The target was Alba, a DNA/RNA-binding protein from Methanococcus maripaludis. The site was a largely helical surface with exposed hydrophobic side chains and polar edges, and the binder was a 118-residue nanobody.

Target sequence: MDNIVYVGNKGVMNYVLAVITQFNSENAQEVIVKARGKAISRAVDVEEMVTKRFMPEVKIKEINLGTDHIQGEDGKSINVSTIEIILFK

Starting nanobody: QWQLVESGGGLVQAGGSLRLSCTASGFTVSRYVMGWYRQTAGNEREWVAFIFPNGLTIYADSVKGRFTISRDNAKNTVYLQMNSLKPEDTAVYYCAAYENRQVELSHWGQGTPVTVSS

Structure prediction before any mutation:
């Protein structure tokens, strides 16, 4: 799977455009939308805009939830929720 | 390098029409995602319409059915045809181009102001 969109802190449309580009311009059959922590809500917004508004032929194949263990600024480990949304057409 | 020049803005009465043009140099418009944004004073730019290399177009809800994005590859130009204009369409309109699949590198024109009077 080399069609991955990592959702960060940019506006939702930046990631929506990336997903659409991979499906339409690169002929991908699957695109994975990934996010951590607070970006998870934005990842769900990205997928809904793609699947419900701009590319209704694209469906959700699978949603995977998880936890990453990362080092915070004080050196202590923190746990961050993760999501992986697999879209397909 | 990559340059975008917008034109076609002006003053128009509500219900009227305008066509904005965005002429590109340094790259071929048909190979990249091209789009239009608009901005009112004190607000962030908001997206209006995009056209993708394969010809797919998408529109913001506020303009769907009234605006049409298109391109003329021979002139290396992207257009925004704006019909049934409303006072709330008043803004500075910007052309944008995106270089890569993650849409991380964007280029902007200078903007062309549009005023829609009631």
């Amino acid at each position: 799977m080399d069609n991955i969109v990592y959702v960060g802190n940019k506006g939702v449309m930046n990631y929506v455009l990336a997903v659409i580009t991979q499906f339409n311009s690169e002929n991908a059959q699957e695109v994975i939308v990934k996010a951590r922590g607070k970006a998870i809500s934005r990842a769900v917004d990205v997928e809904e805009m793609v699947t419900k508004r701009f590319m209704p032929e694209v469906k959700i194949k699978e949603i995977n939830l998880g936890t990453d263990h990362i080092q915070g600024e004080d050196g202590k480990s923190i746990n961050v929720s993760t999501i992986e949304i697999i879209l397909f057409k | 390098q990559w340059q975008l020049v917008e034109s076609g803005g002006g003053l128009v009465q509500a219900g009227g029409s305008l066509r904005l043009s965005c002429t590109a140099s340094g790259f071929t418009v048909s190979r990249y995602v091209m789009g239009w944004y608009r901005q009112t004073a004190g607000n962030e730019r908001e997206w209006v319409a995009f056209i993708f290399p394969n010809g797919l177009t998408i529109y913001a809800d506020s303009v769907k059915g009234r605006f049409t994005i298109s391109r003329d590859n021979a002139k290396n130009t992207v257009y925004l045809q704006m019909n049934s204009l409303k006072p709330e369409d008043t803004a500075v309109y910007y052309c944008a181009a995106y270089e890569n699949r993650q849409v991380e590198l964007s280029h902007w024109g200078q903007g062309t102001p549009v005023t829609v009077s009631s």

All structures and binding effects here were computed, not measured. Numbering runs sequentially along each chain, not by an antibody scheme, and residues belong to the nanobody unless marked as the target's.

In the starting model, F50, F52, Y98 and V103 surrounded target L17, while W47 and I58 met target F54. Salt bridges joined D61 to target R53 and R101 to target E26. Each step began from the best design so far, called the parent sequence.

## Step 1: position 58

Changing I to V at position 58 gave a variant predicted to fall far short of the parent sequence. In CDR2, I58 had rested against target F54. Valine is one carbon shorter and may have underfilled that spot, but the variant could not be placed reliably enough to tell.

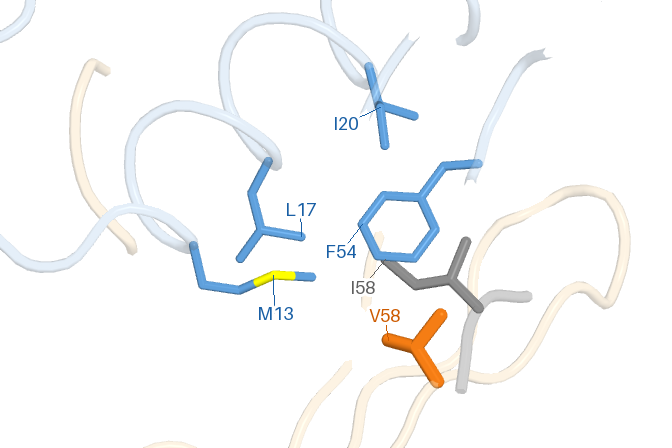
I to V at position 58 near target M13, L17, I20 and F54, with the old side chain gray, the new one orange and target residues blue. Only one of the repeated predictions is pictured each time, with dashes for its possible hydrogen bonds; the description keeps to bonds found in a majority of the models.

## Step 2: positions 104 and 105

With E to G at position 104 and L to P at position 105, predicted binding was about the same, so the parent sequence stayed. E104 had only grazed target K10, and L105 had no steady partner. Both replacements merely brushed target N14, suggesting this end of CDR3 contributed little.

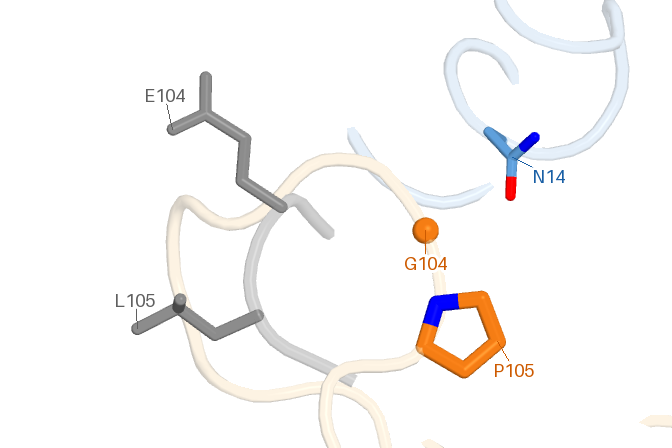
E to G at position 104 and L to P at position 105 near target N14, with the old binder overlaid on the new pose.

## Step 3: positions 53, 98 and 102

The model estimated that P to R at position 53, Y to R at position 98 and Q to K at position 102 left binding roughly unchanged, and none was kept. The nanobody's new R53 formed a salt bridge with target E26, and R98 touched target L17 and A18. However, K102 lost glutamine's hydrogen bond to the backbone of target I4, so gains and losses may have cancelled.

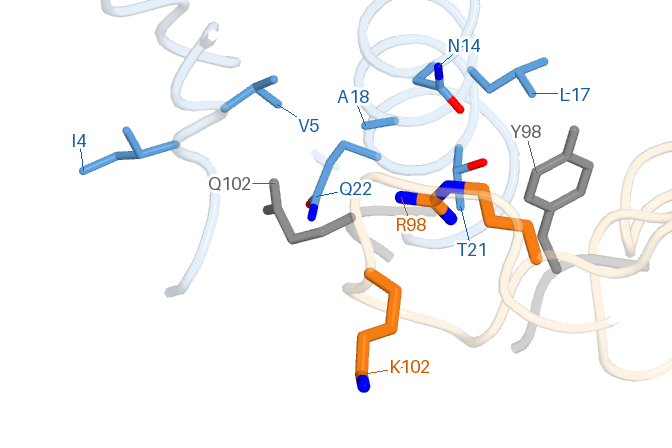
Y to R at position 98 and Q to K at position 102 near target I4, L17 and A18.

## Step 4: positions 58, 101 and 102

Against the parent sequence, I to M at position 58, R to T at position 101 and Q to I at position 102 ranked far lower for predicted binding. No reliable complex emerged. The changes disturbed both the neighbour of target F54 and the charge facing target E26, so blame could not be assigned.

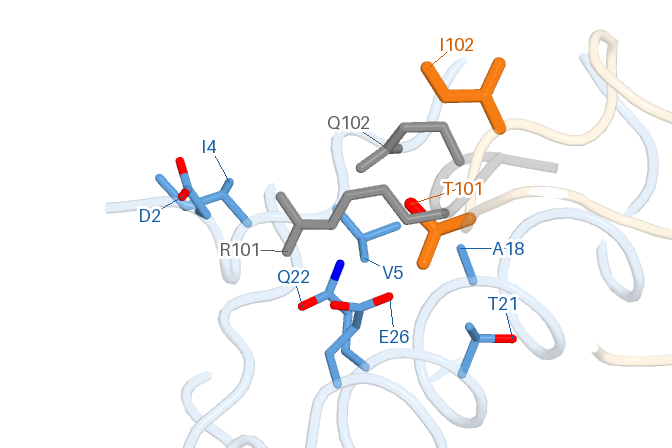
R to T at position 101 and Q to I at position 102 near target D2, I4, Q22 and E26.

## Step 5: positions 58 and 101

Predicted binding after I to M at position 58 and R to V at position 101 was far weaker, again without a dependable structure. Retaining Q102 was therefore no rescue. Flexible methionine may have fitted target F54 poorly, though the loss of R101 could also have mattered.

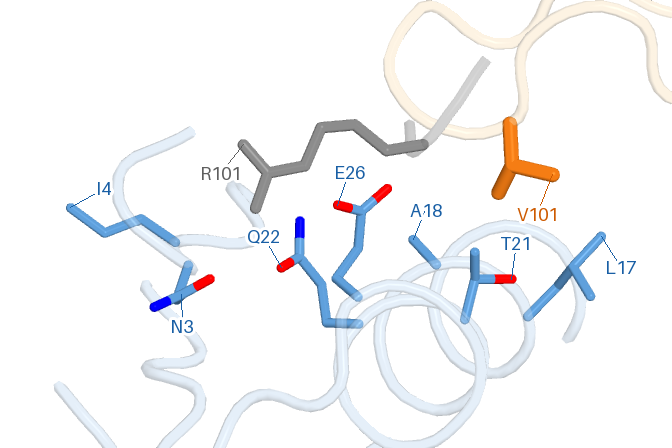
R to V at position 101 near target T21, Q22 and E26.

## Step 6: position 52

The change of F to N at position 52 underperformed the parent sequence in the prediction. The ring had covered target L17, I20 and T21, whereas asparagine only grazed target N14 and L17, and the nanobody sat differently. A small polar amide probably could not replace that broad hydrophobic contact.

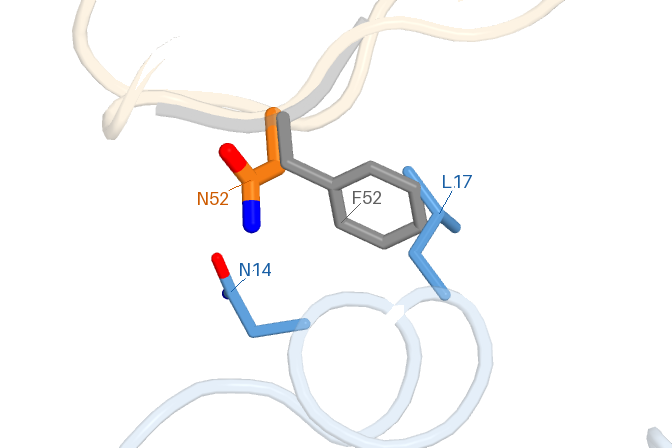
F to N at position 52 near target N14 and L17, with the old binder overlaid on the new pose.

## Step 7: position 54

According to the prediction, the variant with N to Y at position 54 bound worse than the parent sequence. Both residues lay against target N24, but W47 lost its contact with target F54, and Y59 its backbone hydrogen bond to target R53. The bulky ring may have nudged the nanobody off those contacts.

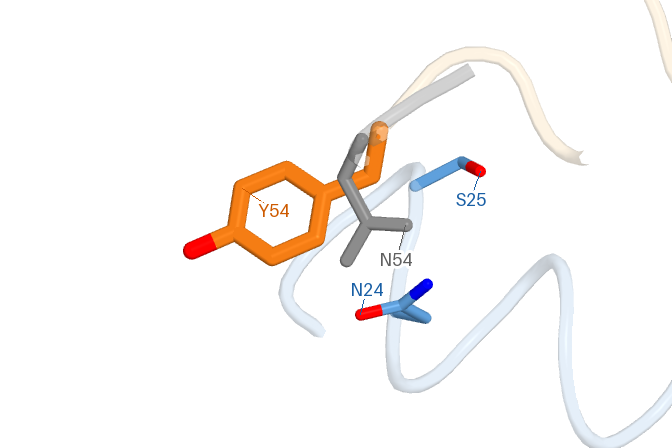
N to Y at position 54 near target N24 and S25.

## Step 8: positions 33, 53 and 98

The model estimated that V to P at position 33, P to S at position 53 and Y to R at position 98 slightly boosted binding, and all three were carried forward. In CDR1, P33 settled against target T21, which valine had hardly reached. S53 offered target S25 a hydrogen bond that proline's side chain could not make, and position 98 shifted from target L17 to target A18 and T21. No single change could be credited.

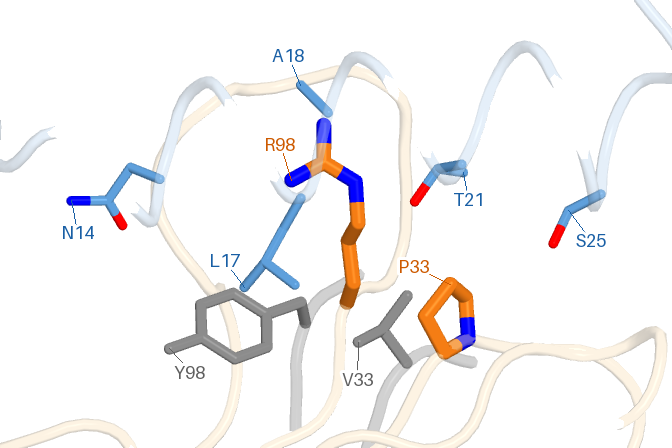
Y to R at position 98 and V to P at position 33 near target L17, A18, T21 and S25.

## Step 9: positions 98 and 103

Compared with the new parent sequence, R to N at position 98 with V to S at position 103 ranked lower for predicted binding. S103 still met target N14 and Y15, but N98 gave up target A18 and T21, and F52 also lost target T21. The smaller side chains plausibly left the helix less well covered.

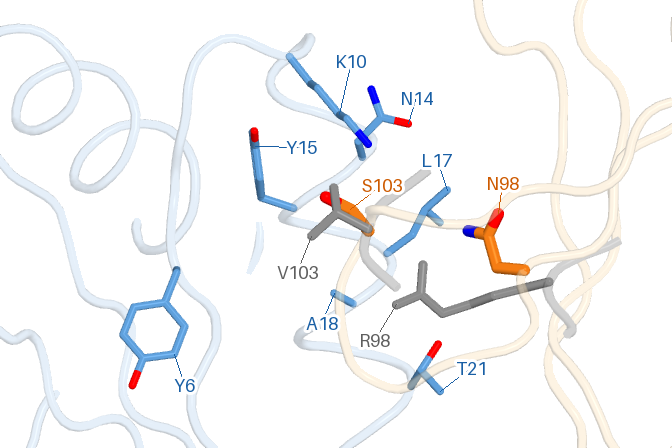
V to S at position 103 and R to N at position 98 near target N14, Y15, A18 and T21.

## Step 10: positions 56 and 104

Computed binding after L to F at position 56 and E to G at position 104 was stronger, and this became the parent sequence. Leucine had skimmed target I20 and N24, while the larger ring pressed against both and reached target M55. G104 dropped the contact with target K10. Fuller packing by F56 was the likelier cause, although it was never tested alone.

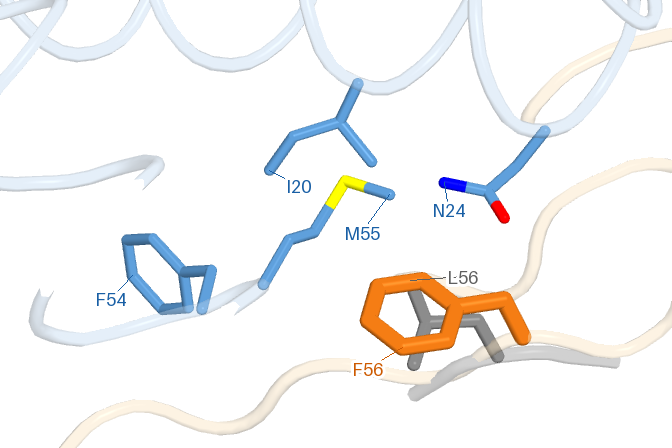
L to F at position 56 near target I20, N24, F54 and M55.

## Step 11: positions 52, 56 and 58

Together, F to N at position 52, F to Q at position 56 and I to Q at position 58 were predicted to perform far below the parent sequence. All three original side chains had touched target I20. Polar amides presumably dismantled that hydrophobic cluster, though the variant's placement was too uncertain to interpret.

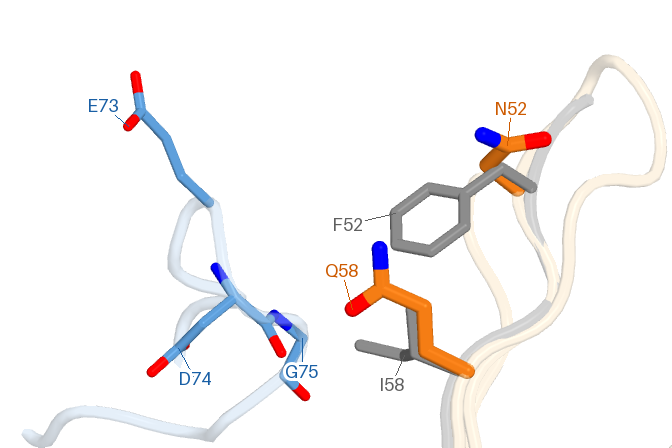
I to Q at position 58 and F to N at position 52 with target E73, D74 and G75, the old binder overlaid on the new pose.

## Step 12: position 100

The variant with N to L at position 100 was predicted to bind better than the parent sequence, and replaced it. Asparagine had no steady partner, whereas leucine lay against target E26. Glutamate has a short hydrocarbon stem below its charge, which may explain why a nonpolar neighbour helped, even though N54 lost a hydrogen bond to the backbone of target N24.

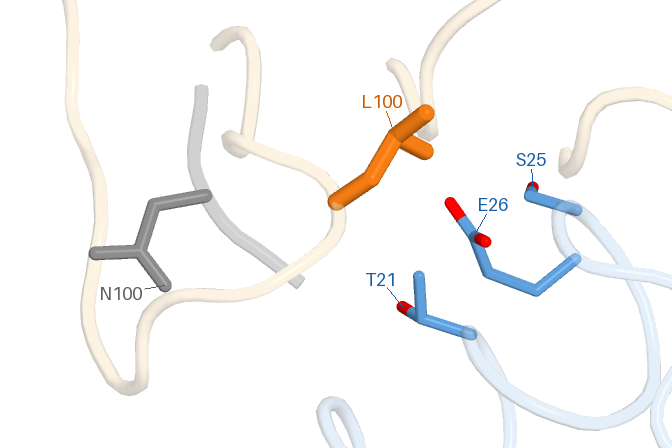
N to L at position 100 near target T21, S25 and E26.

## Step 13: positions 33, 98 and 100

The model estimated that P to I at position 33, R to D at position 98 and L to P at position 100 greatly diminished binding. I33 met target L17 instead of target T21 and S25, D98 lost arginine's hydrogen bond to the backbone of target N14, and P100 left target E26. These losses probably added up.

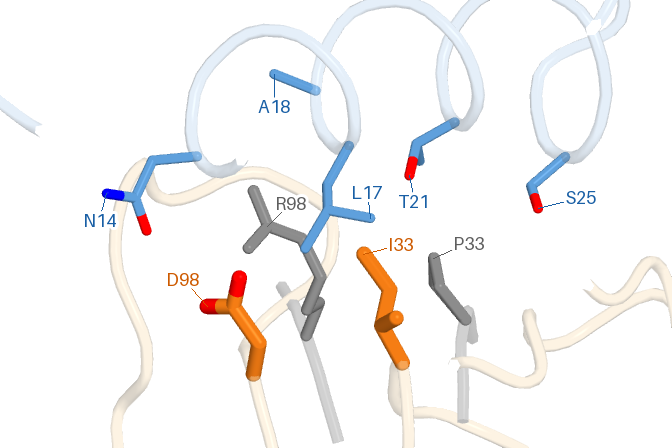
P to I at position 33 and R to D at position 98 near target N14, L17, T21 and S25.

## Step 14: positions 33 and 100

Set against the parent sequence, P to V at position 33 with L to P at position 100 ranked lower for predicted binding. V33 barely reached target T21, and P100 only brushed target T21 and E26. S53 also lost some of its hold on target S25, suggesting that this end of the interface had loosened.

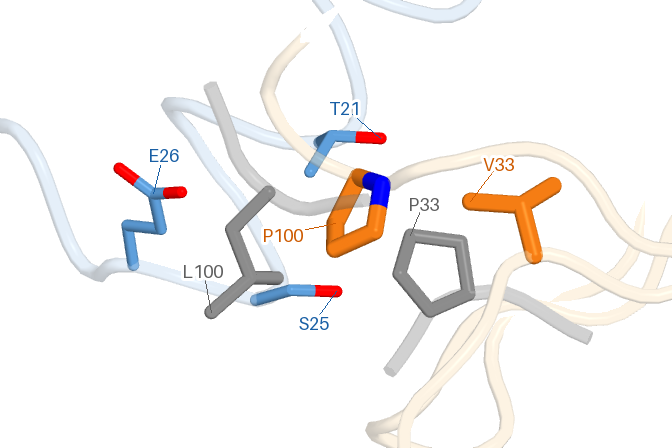
L to P at position 100 and P to V at position 33 near target T21, S25 and E26.

## Step 15: positions 101 and 103

Expected binding after R to N at position 101 and V to Q at position 103 was about the same, and the parent sequence stayed. The salt bridge to target E26 disappeared, as did close packing on target N14 and Y15. New contacts, including a hydrogen bond from Q102 to target D2, may have compensated.

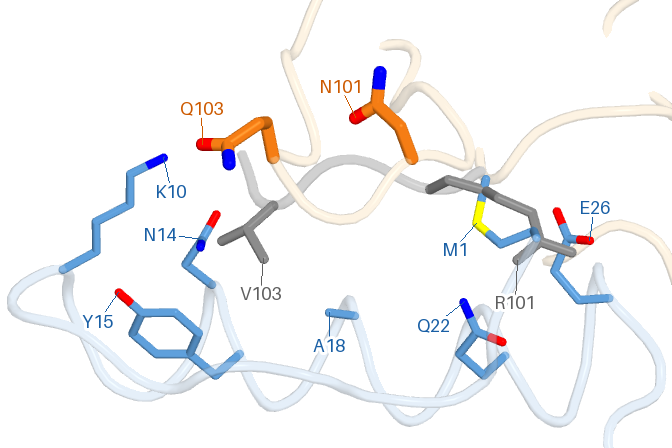
R to N at position 101 and V to Q at position 103 near target M1, N14, Y15 and E26.

## Step 16: positions 33 and 58

The combination of P to A at position 33 and I to V at position 58 underperformed the parent sequence in the model. Alanine scarcely reached target T21 and S25, and valine kept target F54 but lost target I20. Both shorter side chains apparently gave up useful packing.

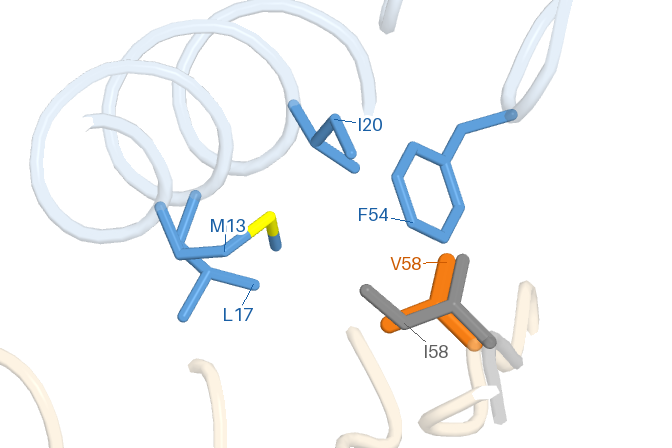
I to V at position 58 near target M13, L17, I20 and F54.

## Step 17: positions 98 and 100

According to the prediction, the variant with R to N at position 98 and L to P at position 100 probably bound worse, and it was not kept. N98 lacked the hydrogen bond to target N14, P100 made only glancing contacts, and R101 lost its salt bridge to target E26, any of which could have contributed.

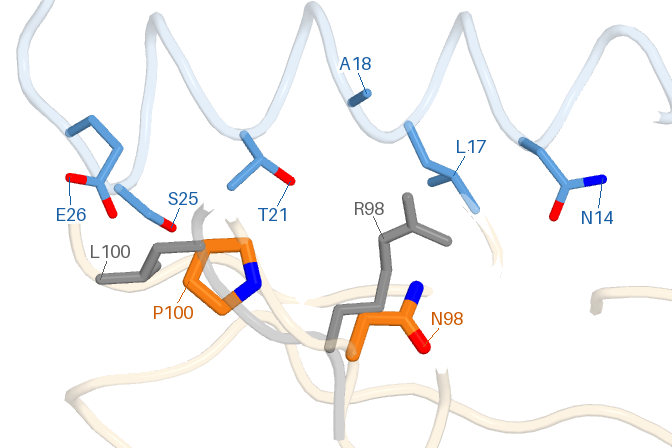
L to P at position 100 and R to N at position 98 near target N14, L17, T21 and E26.

## Step 18: positions 33, 53 and 98

Modelled binding after P to I at position 33, S to T at position 53 and R to L at position 98 was far weaker. I33 and L98 hardly touched the target. T53 kept a hydrogen bond to target S25 but lost its packing and backbone bond there. The branched side chains at 33 and 53 may have fitted this close approach poorly.

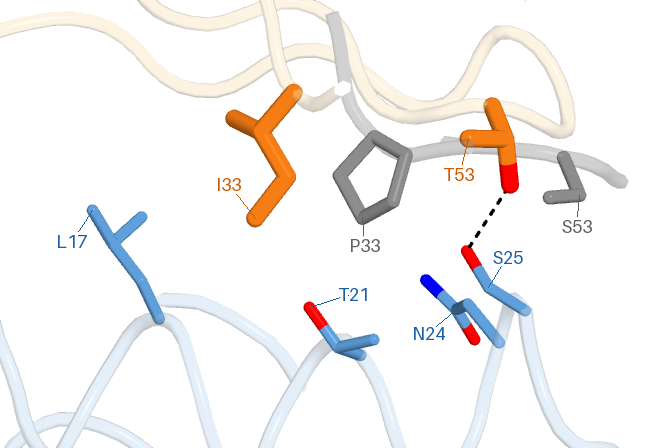
S to T at position 53 and P to I at position 33 near target L17, T21, N24 and S25.

## The resulting design and its lessons

The best design came from step 12 and ranked far above the start for predicted binding, with a confidently modelled interface. It carried P33, S53 and R98 from step 8, F56 and G104 from step 10, and L100 from step 12.

Final nanobody: QWQLVESGGGLVQAGGSLRLSCTASGFTVSRYPMGWYRQTAGNEREWVAFIFSNGFTIYADSVKGRFTISRDNAKNTVYLQMNSLKPEDTAVYYCAARELRQVGLSHWGQGTPVTVSS

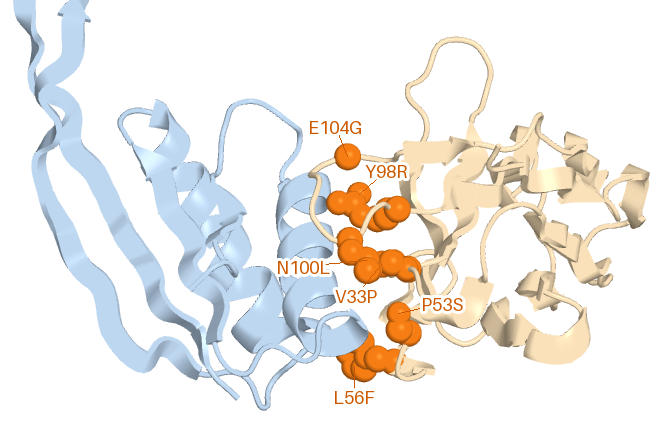
The final complex, with the target pale blue, the nanobody pale orange and side chains that differ from the start as orange spheres.

The predictions favored a hydrophobic core of W47, F50, F52, F56 and I58 over target M13, L17, I20, F54 and M55. Beside it, they favored compact hydrogen-bonding residues, S53 and N54, against target S25 and N24, plus leucine at 100 against target E26. Proline at 33 and a long arginine at 98 suited the helix face, although neither was tested alone. D61 kept its salt bridge to target R53 but was never varied.

The clearest things to avoid, each predicted from a single change, were a small polar residue at 52, a bulky ring at 54 and a shorter side chain at 58. Every combination with proline at 100 also looked unfavorable. Positions 101 to 105 tolerated several replacements, so the predictions put hydrophobic coverage of the helix ahead of preserving every polar contact at the rim.